The target was a pathogenicity locus protein from the Terrabacteria group, possibly represented here by a single domain. The binder was a nanobody, numbered sequentially along its chain rather than by an antibody convention.

Target sequence: MKSDLQVIPGIGKNMAQHLINAGYPTVESLKKQDPEEIYLKDCVNMGEKVDRCALYVYRLAVHYANHDGVLPQDKQNWWDWKDN

Starting nanobody sequence: QVKLEESGGGLVQAGGSLRLSCAASGRTDSIYLTGWFRQTPGKERELVAAILRSSDTGHYADSVKGRFTISRDNAKSTVYLQMNSLKPEDTAVYYCAAGEEVMEFSYWGPGTQVTVSS

The site comprised target residues E36, E37, Y39, L40, K41, C43, V44, N45 and R52 in helices, and D34, G47, E48 and K49 in loops. All structures and binding effects described here were computed, and however plausible, none was measured. Each candidate was made by mutating the running best, initially the starting nanobody, and was then compared with it.

## Candidate 1: S55L and E104L

S55L replaced a CDR2 serine that hydrogen-bonded to target E37, and E104L replaced a CDR3 glutamate that formed a salt bridge with target K49. The candidate ranked worse and was set aside. It had no reliable binding pose. Leucine can make neither polar interaction, so either substitution could have been responsible.

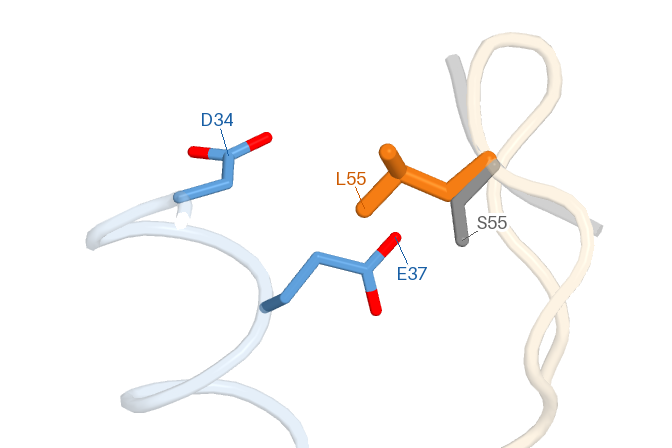
S55L near target D34 and E37, overlaid on the earlier pose, with the old side chain in gray, the new one in orange and target residues in blue. These views use one predicted model apiece and draw its polar contacts as dashes; only those that persist from model to model count as bonds in the text.

## Candidate 2: Y32K and A50E

Binder Y32, in CDR1, hydrogen-bonded to and lay against target E36, while binder A50, in CDR2, touched target L40. Together, Y32K and A50E were predicted to be harmful and were not kept. The complex could not be modelled with confidence. Lysine might seem a good partner for E36, but the accompanying glutamate would have placed a charge against hydrophobic L40; the two effects were not separated.

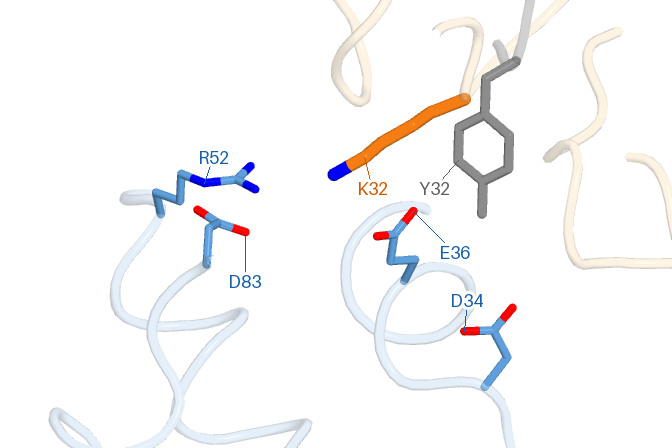
Y32K with target D34, E36 and R52.

## Candidate 3: Y32H

Y32H exchanged the tyrosine that contacted target E36 for a smaller polar ring. This candidate ranked far better and became the running best. Histidine retained both the hydrogen bond and the packing with E36, and binder E104 gained a salt bridge with target R52. The compact ring may have satisfied E36 while letting CDR3 settle more favorably.

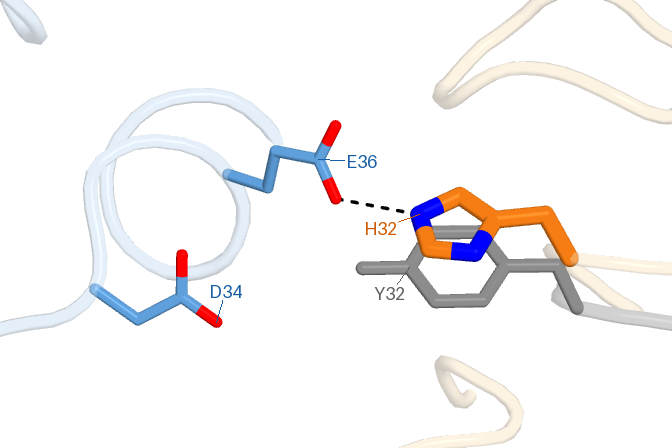
Y32H beside target D34 and E36.

## Candidate 4: D29S and V102A

D29S changed a CDR1 residue with no persistent target contact. V102A shortened a CDR3 valine that rested against target E36 and Y39 and whose backbone hydrogen-bonded to target R52. The pair ranked far worse and was discarded. No dependable pose emerged. Loss of the valine's packing was the more obvious suspect, although this candidate alone could not establish it.

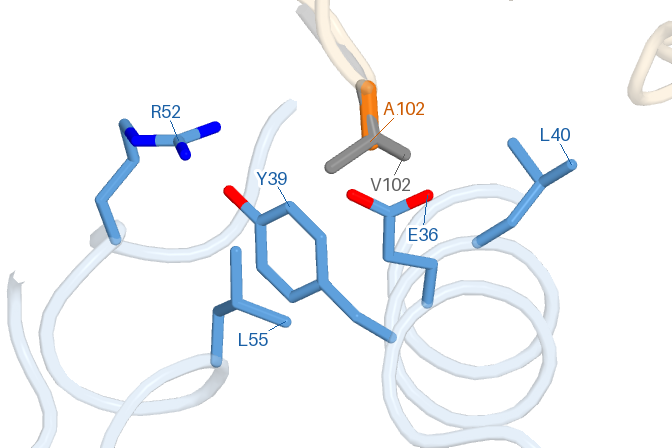
V102A among target E36, Y39, L40 and R52.

## Candidate 5: V102A

V102A was made alone, removing the methyl groups of the valine that met target E36 and Y39. It was predicted to be very harmful, and the running best stood. The binder again lacked a well-defined placement, so D29S was not needed to explain the previous result. In this background, alanine probably left too much space unfilled.

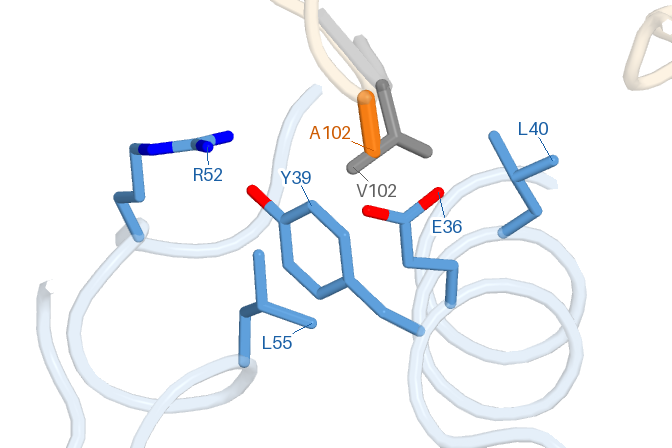
V102A with target E36, Y39, L40 and R52.

## Candidate 6: V102A and S106D

The same truncation of the valine facing target E36 and Y39 was combined with S106D, at a CDR3 position that made no lasting target contact. The combination ranked far worse and was dropped. Its pose was uncertain, and the added aspartate evidently did not compensate for the smaller residue at 102.

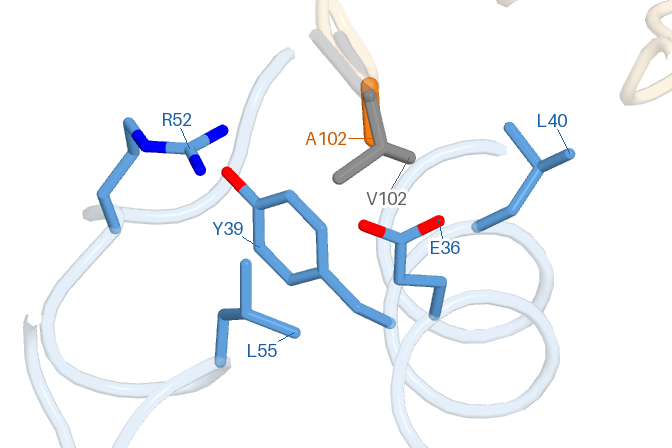
V102A near target E36, Y39, L40 and R52.

## Candidate 7: L52F and S55V

Both mutations lay in CDR2, where binder L52 nestled against target E36, E37 and L40, and binder S55 hydrogen-bonded to E37. A far worse ranking followed, leaving the running best unchanged. No credible pose was obtained. Phenylalanine may have been too bulky for the leucine's space, and valine lacked the serine's hydroxyl.

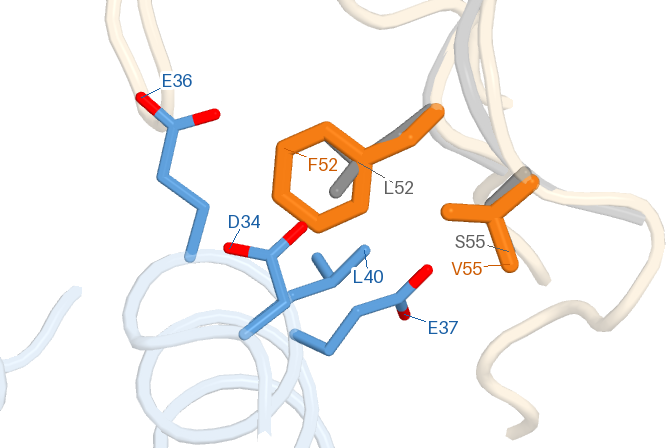
L52F and S55V overlaid on the earlier pose, with target D34, E36, E37 and L40.

## Candidate 8: L33W and V102A

L33W enlarged a CDR1 leucine that touched target L40, while V102A again trimmed the valine against target E36 and Y39. This pair ranked better and was carried forward.

W33 made no consistent target contact, and A102 kept only the backbone hydrogen bond to target R52. Binder framework residue L47 newly packed against target C43 and V44 and formed a backbone-to-backbone hydrogen bond with target G47. Binder M103 lost contact with target L40, and binder E104 lost its salt bridges with target K49 and R52.

Because V102A alone had been harmful, the tryptophan evidently changed its effect. The large ring may have filled space vacated by the valine, supporting the loops and allowing the framework to engage. L33W was not tested alone.

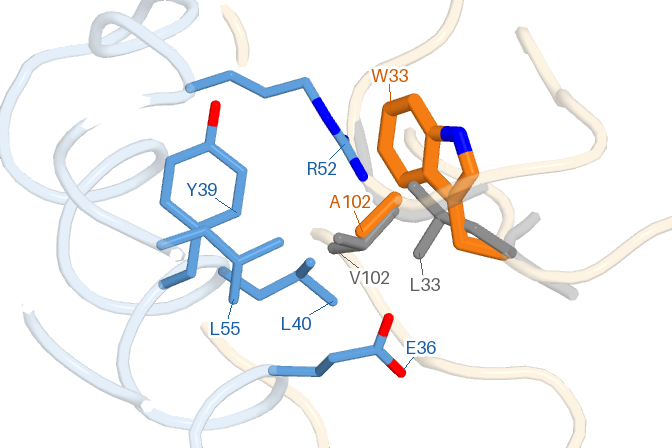
L33W and V102A with target E36, Y39, L40 and R52.

## Candidate 9: F105W

F105W enlarged a CDR3 phenylalanine that lay against target K49. The mutation was predicted to be strongly harmful and was rejected. W105 touched target L40 and K49, and binder W33 reached target E36, Y39 and L40, but the pose shifted. Binder H59 no longer packed against target E37, and binder Y60 lost its backbone hydrogen bond to target K41. The larger ring probably displaced the binder, at a cost that neither the new contacts nor the separation of binder K65 from like-charged K41 repaid.

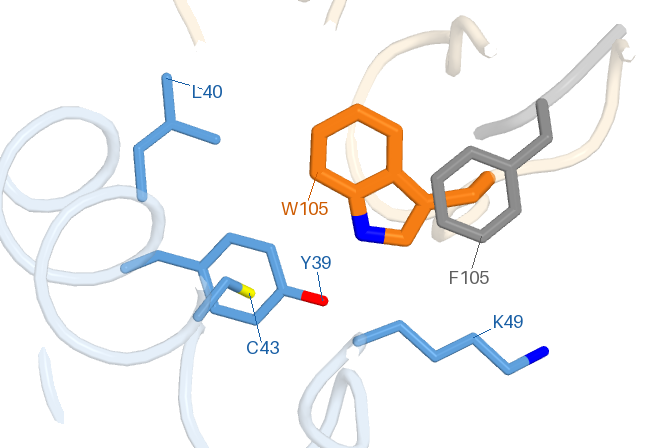
F105W with target Y39, L40, C43 and K49.

## Candidate 10: M103S

Binder M103, in CDR3, contacted target Y39, C43 and K49. Its replacement by serine was predicted to be essentially harmless but offered no advantage, so methionine stayed. S103 touched target Y39 and R52. Binder W33 gained contact with target L40, and binder A102 met target E36 while losing its backbone hydrogen bond to R52. These small rearrangements may have offset the loss of the long side chain.

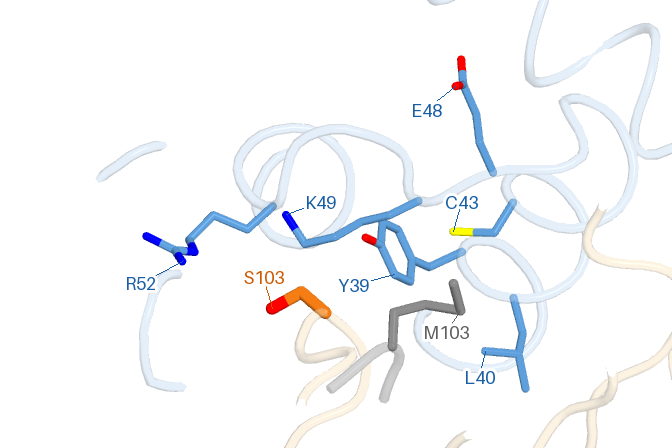
M103S with target Y39, C43, K49 and R52.

## Candidate 11: M103Y

M103Y put an aromatic ring in place of the flexible methionine lying against target Y39, C43 and K49. The candidate ranked far worse and was not retained. Y103 contacted target Y39, K49 and R52 and made a backbone hydrogen bond to K49. However, R52 lost its salt bridge with binder E101 and its hydrogen bond with the backbone of binder A102. Since serine had been tolerated despite losing that same hydrogen bond, ring bulk and the broken salt bridge were the likelier causes.

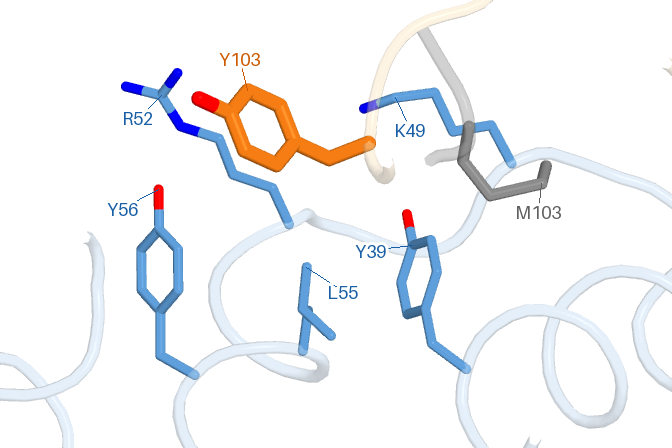
M103Y with target Y39, K49 and R52, showing the old binder overlaid on the new pose.

## Candidate 12: F105L and S106D

F105L reduced the CDR3 side chain that touched target K49, and S106D added a negative charge at the adjacent, noncontacting position. The two together were predicted to be helpful, giving a new running best. Neither new residue contacted the target steadily. Instead, binder A102 packed against target E36, binder M103 returned to target L40, and binder E104 recovered its salt bridge with K49. Less bulk at 105 may have let CDR3 sit closer, and aspartate may have suited the nearby positive charges, but neither mutation could be credited individually.

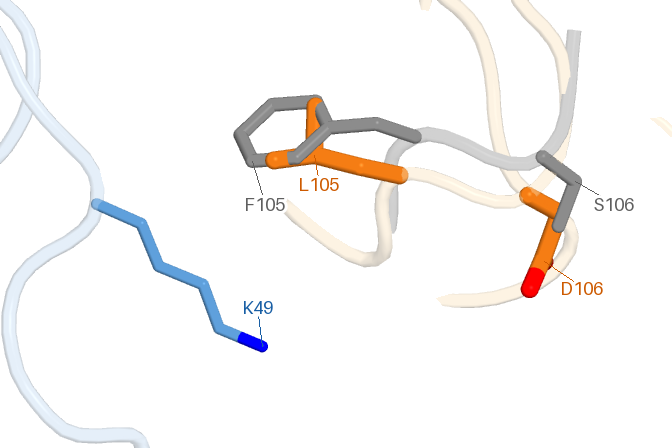
F105L and S106D near target K49.

## Candidate 13: I51V

I51V removed one carbon from a CDR2 isoleucine that only grazed target L40. The ranking was about the same, and the mutation was not adopted. Valine made similarly marginal contact, suggesting that the extra carbon contributed little to the interface.

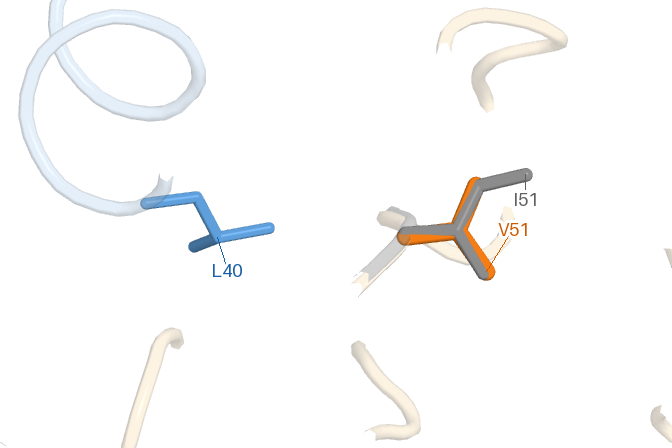
I51V near target L40.

## Candidate 14: L52E and E101D

L52E introduced an acid where CDR2 met target E36, E37 and L40, and E101D shortened the CDR3 glutamate paired with target R52. The candidate ranked far worse and was discarded. It yielded no trustworthy pose. Glutamate at 52 was probably repelled by the target's own glutamates, and aspartate at 101 may have fallen short of R52.

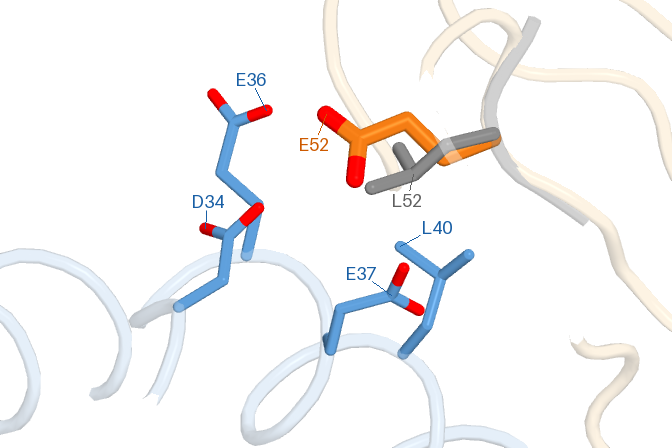
L52E overlaid on the earlier pose, with target D34, E36, E37 and L40.

## Candidate 15: A50N and E101K

A50N placed an amide at the CDR2 contact with target L40, while E101K reversed the charge of a salt-bridge partner of target R52. Considerable harm was predicted, so the running best remained. The binding arrangement was unresolved. A larger polar group against leucine and a positive charge facing arginine were both plausible causes.

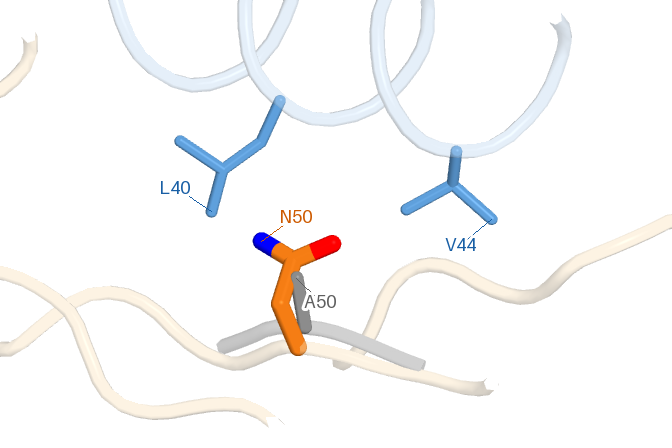
A50N overlaid on the earlier pose, with target L40 and V44.

## Candidate 16: L52N

L52N, made alone, substituted a polar residue of similar size for the leucine against target E36, E37 and L40. It ranked far worse and was set aside. No pose could be assigned reliably. Despite the acidic surroundings, this position apparently needed a nonpolar surface to cover L40 and the carbon stems of the glutamates.

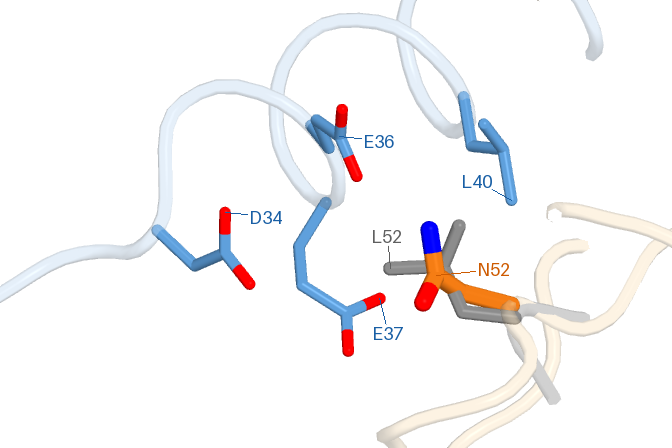
L52N overlaid on the earlier pose, with target D34, E36, E37 and L40.

## Candidate 17: A50L and A102F

A50L enlarged the CDR2 alanine touching target L40. A102F enlarged the CDR3 alanine that touched target E36 and hydrogen-bonded through its backbone to target R52. The pair was predicted to be very harmful and was not kept. The model gave no clear placement. Either larger side chain could have crowded the interface, particularly with tryptophan already at binder position 33.

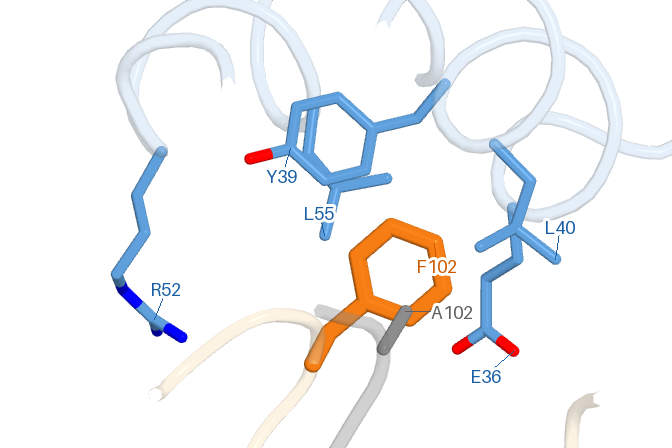
A102F with target E36, Y39, L40 and R52.

## Candidate 18: A50F

A50F alone replaced the methyl group facing target L40 with an aromatic side chain. This candidate also ranked far worse and was rejected. Its pose was indeterminate. Phenylalanine is chemically compatible with leucine, so lack of room was the likely problem, consistent with the poor ranking of every candidate that enlarged position 50.

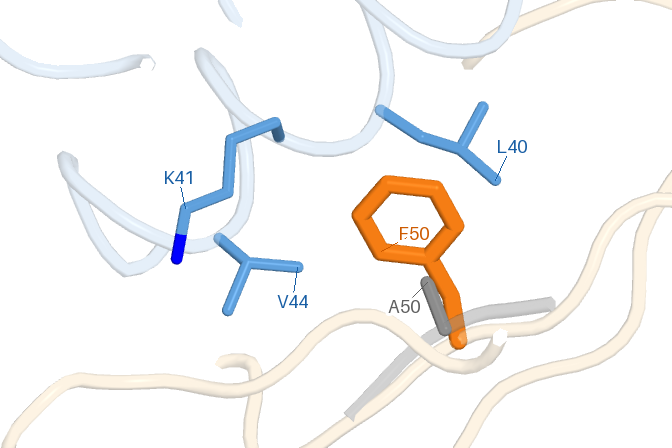
A50F overlaid on the earlier pose, with target L40, K41 and V44.

## Candidate 19: L52Q and E104Y

L52Q made the CDR2 contact with target E36, E37 and L40 polar, and E104Y removed the CDR3 charge paired with target K49 and R52. The result ranked far worse and was not carried forward. No convincing pose was found. Glutamine probably shared the drawback of asparagine at 52, and the loss of salt bridges may have added to it.

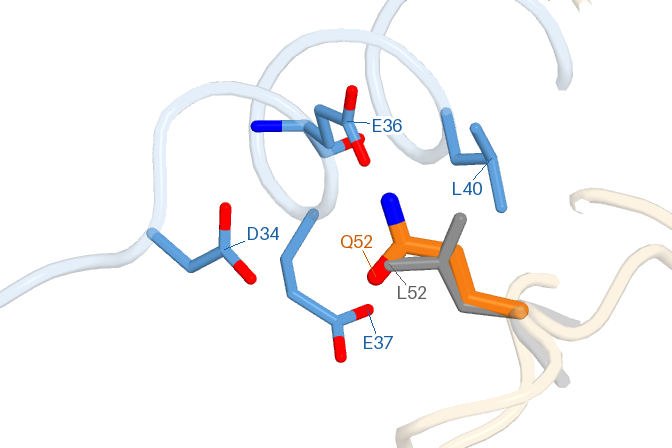
L52Q overlaid on the earlier pose, with target D34, E36, E37 and L40.

## Final design and target preferences

Candidate 12 was the best overall, carrying Y32H, L33W, V102A, F105L and S106D. It ranked far better than the starting nanobody, and its interface was predicted with confidence.

Final sequence: QVKLEESGGGLVQAGGSLRLSCAASGRTDSIHWTGWFRQTPGKERELVAAILRSSDTGHYADSVKGRFTISRDNAKSTVYLQMNSLKPEDTAVYYCAAGEEAMELDYWGPGTQVTVSS

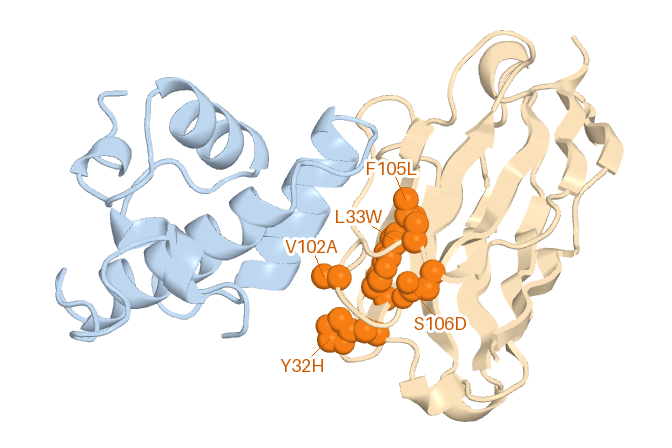
The final complex, with the target in pale blue, the binder in pale orange and side chains that differ from the start as orange spheres.

The predictions favored a close nonpolar fit around target L40, supplied by a small alanine at binder position 50, leucine at 52 and methionine at 103, although serine was tolerated at 103. At the target's acidic edge, they favored hydrogen-bonding side chains: histidine at 32 for E36, and the retained S55 and H59 for E37. Target K49 and R52 were met by binder glutamates 101 and 104. Changes at 55, 101 and 104 were only tested alongside others, so their individual importance remained uncertain. The framework also contributed, with binder L47 against target C43, V44 and G47, and the backbone of binder Y60 bonded to target K41.

The predictions disfavored larger residues at binder position 50, polar residues at 52, tyrosine at 103 and tryptophan at 105, even where the added bulk created contacts. Side-chain sizes were best chosen together: alanine at 102 was favored only when accompanied by tryptophan at 33.